Engineer: The target is a tetratricopeptide repeat protein from Cytophagales.

Target sequence: MSMKHLDRVKELLNYIEKEPENPFNLYALALEYQYQDKEKASFYFNKLLTEHKDYLATYYHAALFFANEEKLQKADKIFSDGIELAKAQNNLHAKKELENAYLNFQFEND

Starting binder: SEEIEELKGKFTPEQLEKLSEKLPEAIAHMESVADAFGFTPEQRALFILINTFSFIIYMKKKLNQ

Predicted starting complex, target first:
Amino acid sequence: MSMKHLDRVKELLNYIEKEPENPFNLYALALEYQYQDKEKASFYFNKLLTEHKDYLATYYHAALFFANEEKLQKADKIFSDGIELAKAQNNLHAKKELENAYLNFQFEND
Amino acid sequence: SEEIEELKGKFTPEQLEKLSEKLPEAIAHMESVADAFGFTPEQRALFILINTFSFIIYMKKKLNQ
């Protein structure tokens, strides 16, 4: 782990303080922590899934994160919910990306 | 970035060759995913950087197995 990783985390925390309702900042923190501090990554992914349910990008990486944590039922639901949200938003590109990731998840965990 | 080059320094020449074959495909996929989610230019840049780090770390682990 490098000193630049800690600097990025500090910068993102500053952005969150200035824009606490901007879900991208929370999402970027979850991504930064996912391999370094799994408890913090889980906290930010869960915060996004409960407080920012319409932020579609969350579902792609949160599902992959929880699958890697062996929480397979939770990952399955997050993929399913994300695909339904992409449909509701008429976002066919995101729907395709989520479906491809979901198929890989199902293949790897059958 | 300078941090990415530092990570590459931990690869053998054979491992670097494999990384250079796979990294462009991975980045193209990251760009497709970013396009799906409509990030601003700054958000897109940060997203690509974070995921490039994750991919390089993944490749190092895979190539050491």

Analyst: All the structures and effects we discuss are model predictions, with no experimental measurement behind them.

Engineer: The first trial makes the binder mutations A36L and F37I. In helix 2, A36 has a backbone hydrogen bond with target N91 and touches H93 and A94, while F37 rests against target L56, A57, Y60 and A94. What happens?

Analyst: The pair is predicted to weaken binding greatly, and no reliable bound arrangement emerges. Leucine may crowd a tight spot, or isoleucine may cover less surface than the ring.

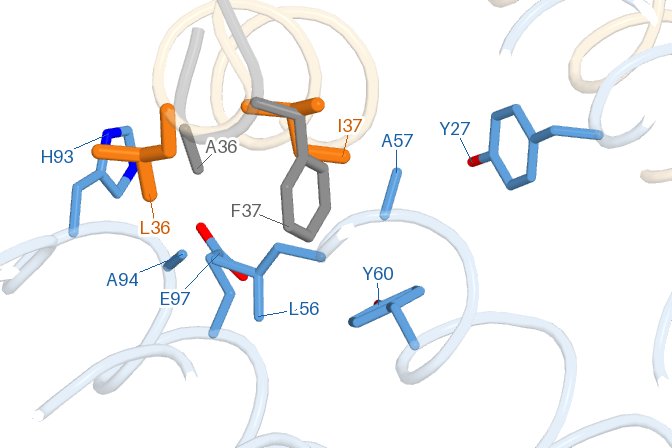
A36L and F37I overlaid on the starting pose, with old side chains gray, new ones orange and target residues, including Y60, H93 and A94, blue. These views use one predicted model apiece and draw its polar contacts as dashes; only those that persist from model to model count as bonds in the text.

Engineer: What about Q43L and N51L in helix 3? Q43 touches target F24, and N51 grazes target L31 and H61.

Analyst: Predicted binding is much weaker, with the binder's placement uncertain. Either site may prefer a polar group.

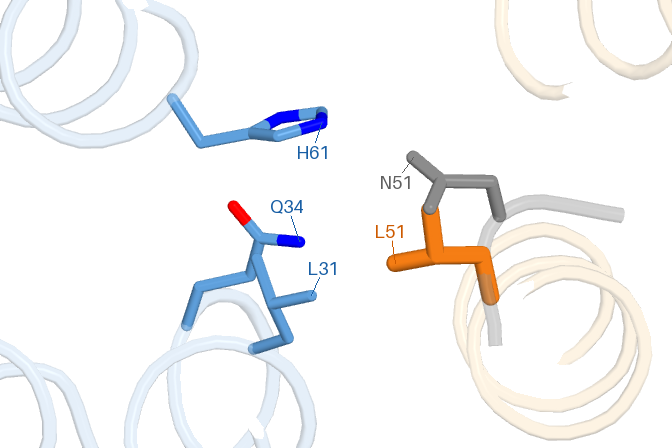
N51L beside target L31, Q34 and H61.

Engineer: And E3D with F37V? E3, in helix 1, lies against target K4, and F37 is the ring beside target Y60.

Analyst: This too is predicted to weaken binding sharply, leaving no dependable pose. Lost ring packing is plausible, though the shorter acid could contribute.

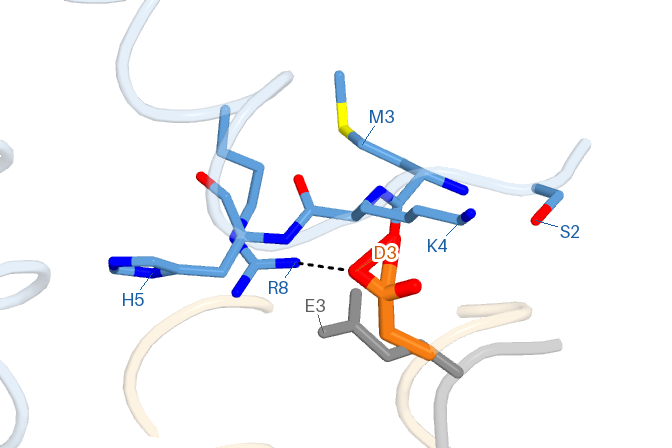
E3D near target K4, H5 and R8.

Engineer: How do H29N and F39I fare? H29 hydrogen-bonds to target E97, and F39, in the binder's loop, contacts target F24, Y27 and A57.

Analyst: Predicted binding is essentially unchanged, so the start remains our reference. N29 only brushes target Y60 and E97, I39 keeps just target F24, and binder L46 loses that ring. New contacts may compensate: binder F37 reaches target E97 and L98, and binder S54 hydrogen-bonds to target Q34.

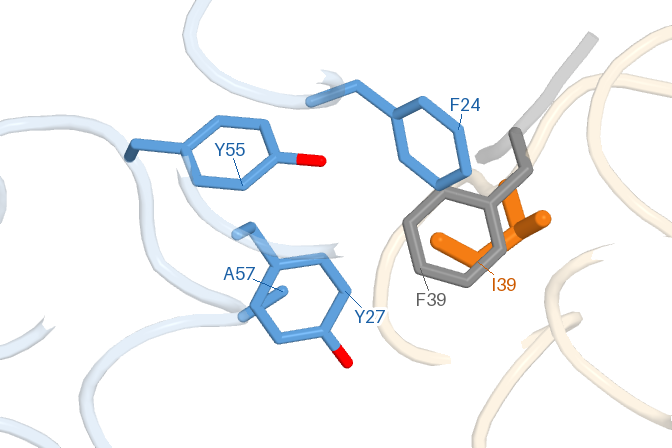
F39I with target F24, Y27 and A57.

Engineer: Take S32L and A36S. S32 hydrogen-bonds to target H93 and E97, and A36 sits by target N91, H93 and A94.

Analyst: They are predicted to weaken binding. S36 retains alanine's contacts, but L32 finds no lasting partner, suggesting that the lost hydrogen bonds matter.

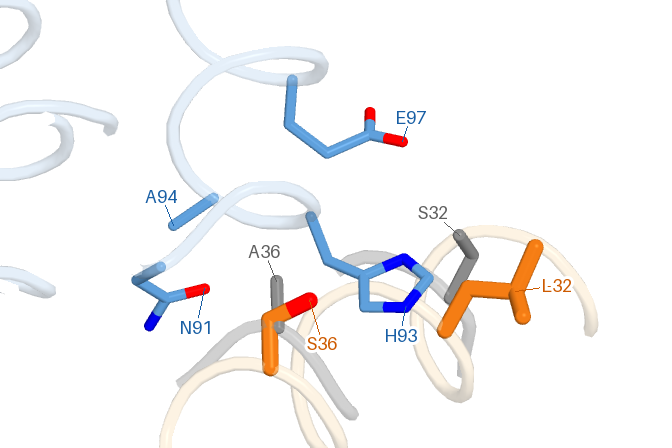
S32L and A36S near target N91, H93, A94 and E97.

Engineer: What of F37W with S54V? F37 occupies the patch around target Y60, and S54 touches target Y35.

Analyst: Binding is expected to weaken greatly, and the complex cannot be modelled with confidence. Smaller and larger replacements for F37 fare alike, hinting at a close fit, although each comes with another mutation.

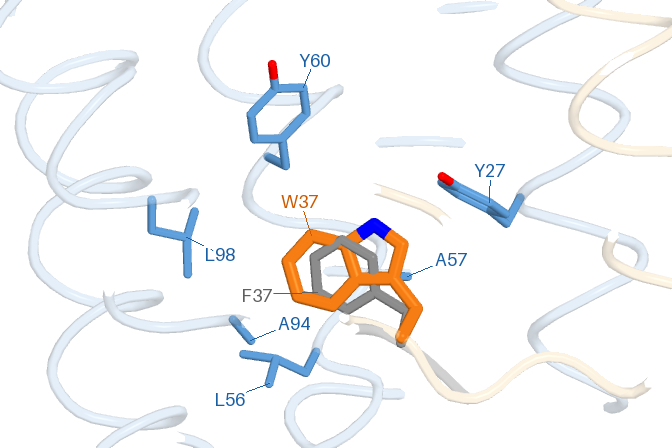
F37W among target L56, A57, Y60 and A94.

Engineer: And H29K with V33L? H29 has its hydrogen bond to target E97, and V33 meets target Y60.

Analyst: These are predicted to strengthen binding greatly, and the variant becomes the reference. K29 forms a salt bridge with target E97, while L33 contacts both Y60 and E97. A full positive charge and a longer hydrophobic side chain probably suit this pairing of acid and ring.

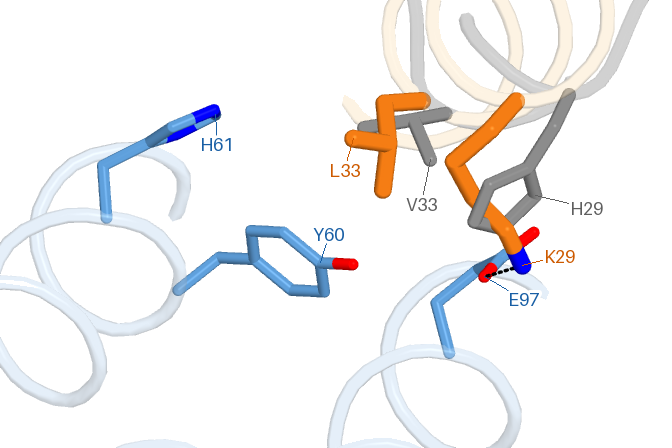
H29K and V33L beside target Y60, H61 and E97.

Engineer: From there, what do K29T and F39Y do? K29 pairs with target E97, and F39 touches target F24, Y27 and A57.

Analyst: They weaken predicted binding substantially. T29 merely skims target Y60, which binder F37 no longer contacts. Y39 keeps target F24 and hydrogen-bonds to Y27, apparently too little to replace the salt bridge and packing.

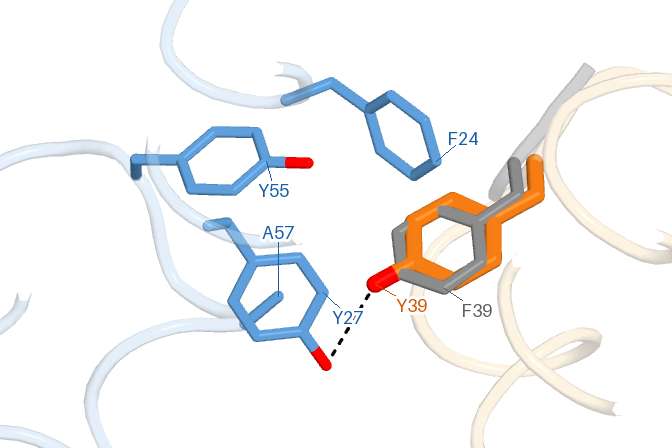
F39Y near target F24, Y27 and A57.

Engineer: Consider D35N and I50D. D35 hardly reaches target H93, while I50 nestles against target A28, L31 and E32.

Analyst: Weaker binding is predicted. N35 stays peripheral. D50 forms a salt bridge with target R8 but sits near negatively charged E32, so repulsion and lost packing may outweigh it. Binder E2 also loses a salt bridge to target K4, and binder S32 its backbone bond with target H93.

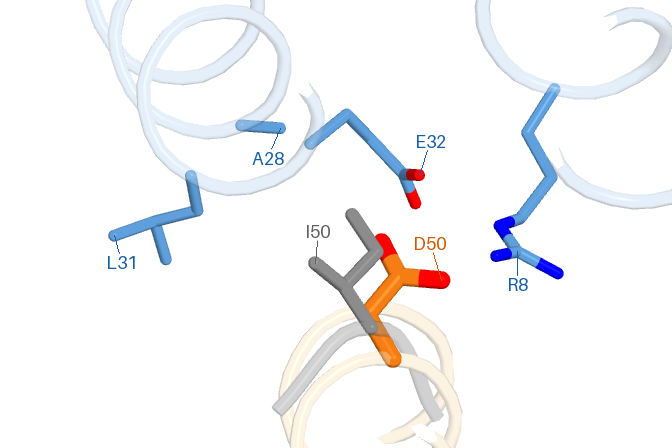
I50D amid target R8, A28, L31 and E32.

Engineer: How about N51E and F53Y? Both make only glancing contacts, N51 with target L31, Q34 and H61, and F53 with target R8 and Q36.

Analyst: This trial is predicted to strengthen binding, and both mutations join the reference. E51 rests on target L31 and hydrogen-bonds to Q34 and H61, while Y53 meets target H5. Glutamate's extra reach may help, though either mutation could supply the gain.

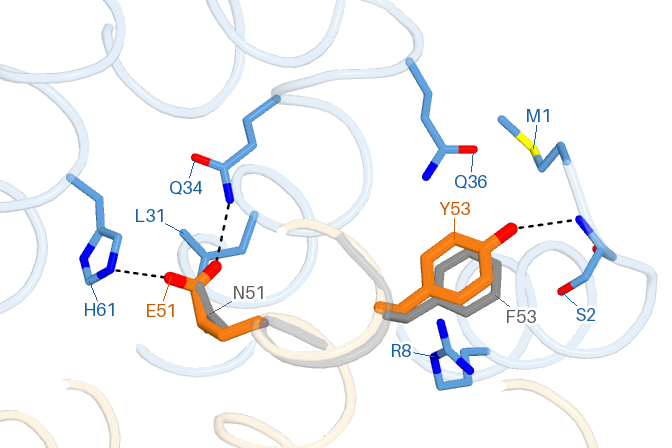
N51E and F53Y with target R8, L31, Q34, Q36 and H61.

Engineer: What follows from L33W and Q43I? L33 touches target Y60 and E97, and Q43 touches target F24.

Analyst: Modelled binding weakens severely, with no trustworthy pose. Tryptophan may be too bulky where leucine fits, or position 43 may disfavor hydrophobic replacements.

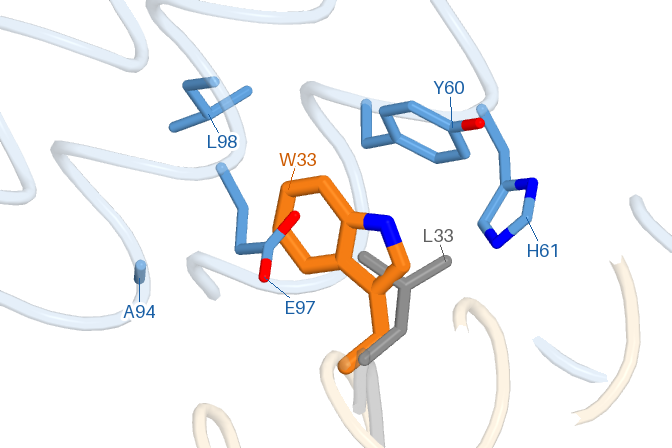
L33W near target Y60, H61 and E97.

Engineer: And T40S in the loop with Y58R in helix 3? Neither original residue holds a steady target contact.

Analyst: Predicted binding stays level, and neither is kept. S40 still has no partner, while R58 reaches target Y35 without evident benefit.

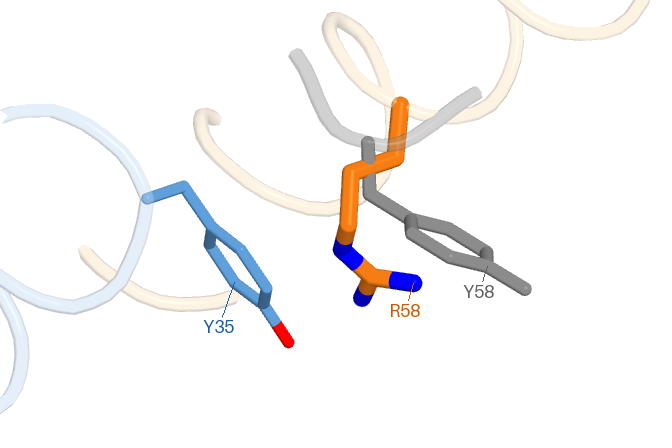
Y58R beside target Y35.

Engineer: What about L46K and K61L? L46 leans on target F24, and K61 hydrogen-bonds to the backbone of target Y35.

Analyst: No appreciable change in binding is predicted, so the reference stands. K46 still touches target F24, probably through its hydrocarbon stem. L61 only grazes target Y35, and binder E3 loses a hydrogen bond to the backbone of target H5, so both bonds seem dispensable.

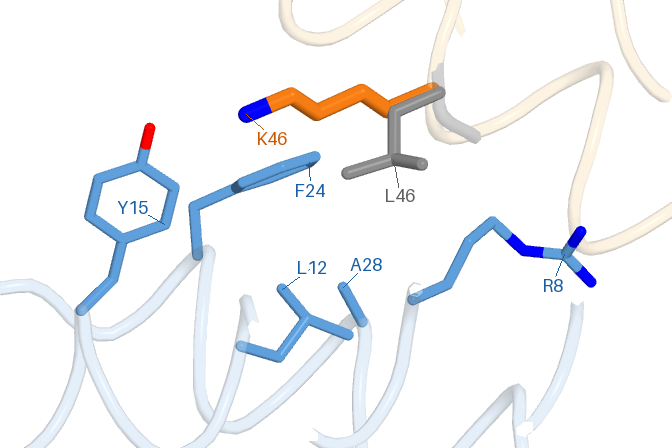
L46K near target L12, F24 and A28.

Engineer: Take F39V and F47R. F39 covers target F24, Y27 and A57, and F47 covers target Y27, L31 and H61.

Analyst: The combination is predicted to weaken binding greatly. V39 has no stable contact, R47 touches and hydrogen-bonds to target Y27 alone, and binder E51 loses its bond to target Q34. Removing both rings probably leaves a largely hydrophobic surface poorly covered.

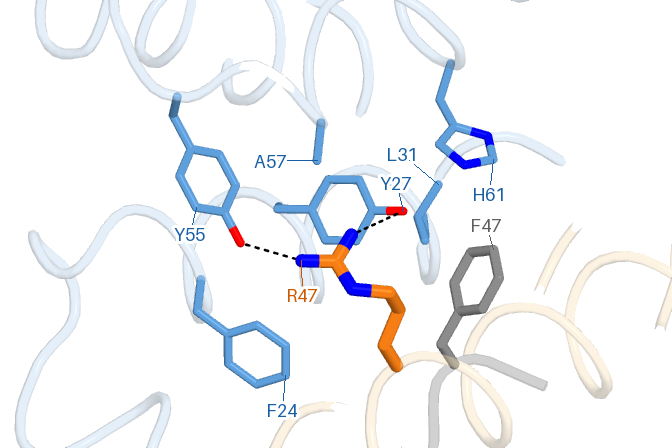
F47R with target Y27, L31 and H61.

Engineer: How does D35N fare with S54Y? D35 skims target H93, and S54 touches target Y35.

Analyst: Expected binding is about the same, and the reference stays. N35 remains marginal. Y54 contacts target E32, Y35 and Q36 and hydrogen-bonds to E32, but binder E51 loses its hold on target L31 and Q34, perhaps cancelling the gain.

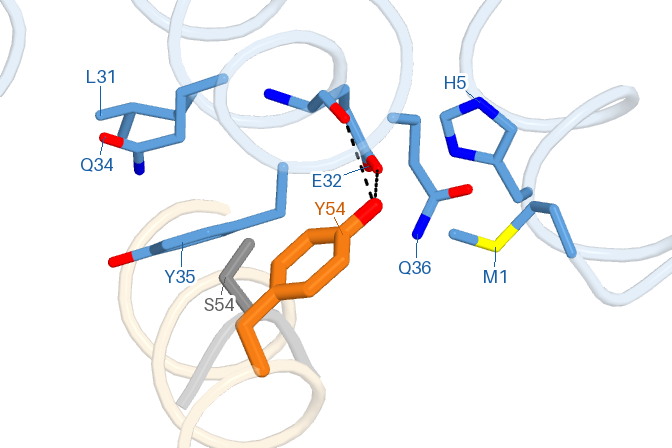
S54Y beside target E32, Y35 and Q36.

Engineer: And Y53I with Y58Q? Y53 lies against target H5, while Y58 has no lasting partner.

Analyst: Together they are predicted to strengthen binding, giving a new reference. Q58 rests against target Y35, I53 only brushes target R8, and binder E3 loses its bond to the backbone of target H5. These contacts do not readily explain the gain.

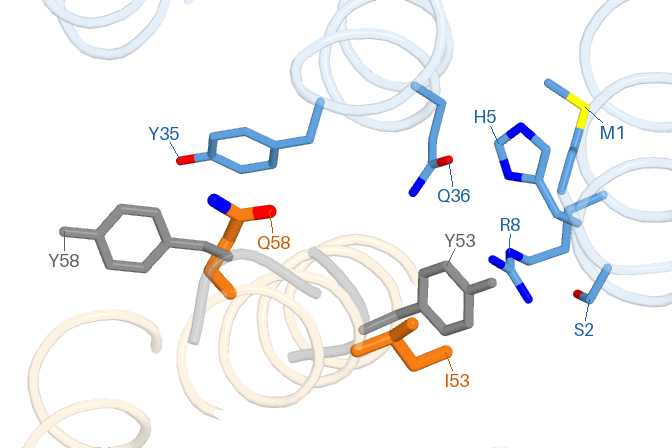
Y53I and Y58Q near target H5, R8 and Y35.

Engineer: What do S32Y and Q43V do? S32 hydrogen-bonds to target H93 and E97, and Q43 meets target F24.

Analyst: Predicted binding weakens drastically, and the binder cannot be placed reliably. Tyrosine may not fit serine's small polar site, and losing glutamine may again contribute.

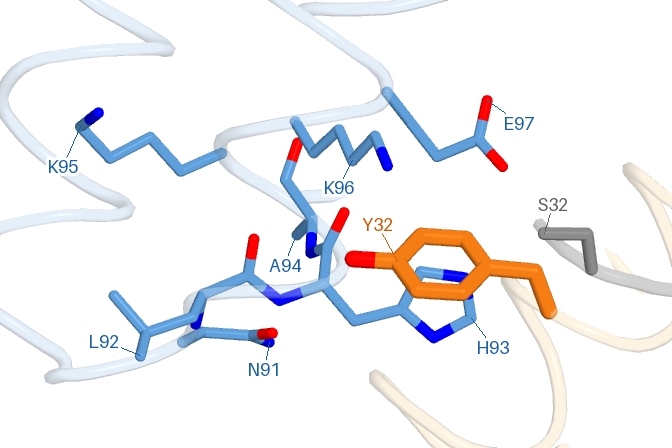
S32Y overlaid on the reference pose, near target N91, H93 and E97.

Engineer: Consider L33T and F39L. L33 contacts target Y60 and E97, and F39 contacts target F24, Y27 and A57.

Analyst: This is predicted to weaken binding. T33 scarcely reaches target H61 and E97, L39 keeps only target F24, and binder S32 loses its backbone bond with target H93. Similar trimming at position 39 is tolerated in the F39I trial, so position 33 is the likelier cause.

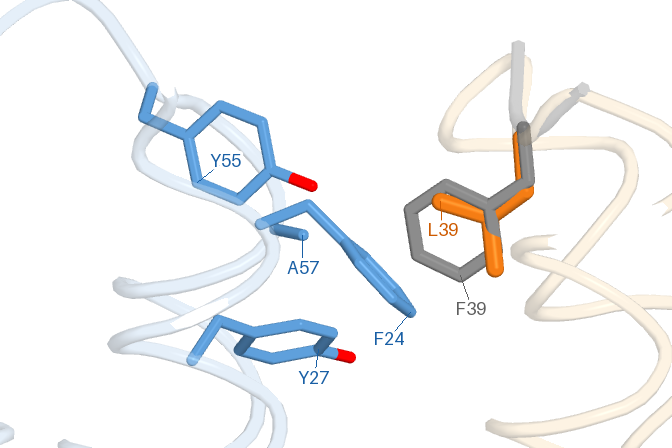
F39L beside target F24, Y27 and A57.

Engineer: How about L49Y and I50R? L49 grazes target R8, and I50 sits against target A28, L31 and E32.

Analyst: Binding is expected to weaken. Y49 has no steady contact. R50 forms a salt bridge with target E32 but presses against positively charged R8, and binder E51 loses contacts with target L31 and Q34. Either charge at position 50 apparently meets a repelling neighbor.

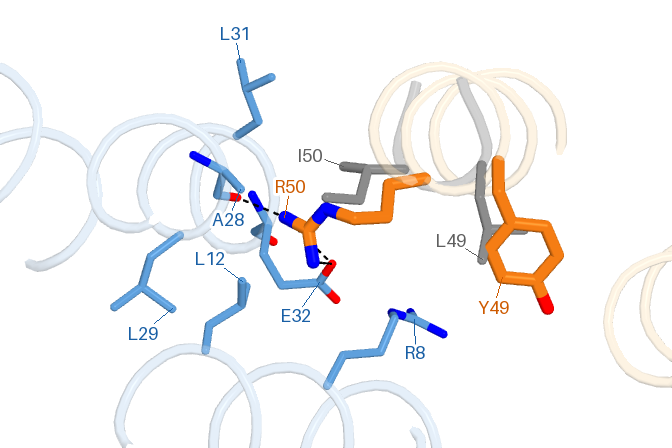
L49Y and I50R among target R8, A28, L31 and E32.

Engineer: Which design ranks best overall?

Analyst: The one carrying H29K, V33L, N51E, F53I and Y58Q, which together are predicted to strengthen binding greatly over the start.

Its sequence: SEEIEELKGKFTPEQLEKLSEKLPEAIAKMESLADAFGFTPEQRALFILIETISFIIQMKKKLNQ

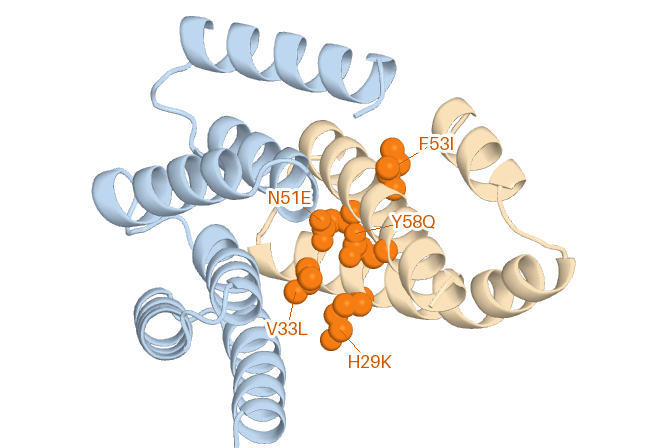
The whole final complex, with the target pale blue, the binder pale orange and side chains that differ from the start as orange spheres.

Engineer: So what does this target want from a binder?

Analyst: The mutations come in pairs, so individual preferences are inferred. In binder helix 2, the predictions favor positive K29 opposite target E97, medium-sized hydrophobic L33 and aromatic F37 around target Y60, and small polar S32 and compact A36 beside target H93.

Further along, they favor binder F39, F47 and I50 covering the surface around target F24, Y27 and L31, with binder Q43 beside F24. Binder E51 supplies hydrogen bonds to target Q34 and H61, and polar S54 and Q58 meet target Y35. The acidic E2, E3 and E6 of binder helix 1 complement target K4 and R8.

Binder positions 40, 46 and 61 appear tolerant. The predictions disfavor variants with bulk at 32 or 36, threonine or tryptophan at 33, replacements for F37 or F47, aliphatic residues at 43, or either charge at 50.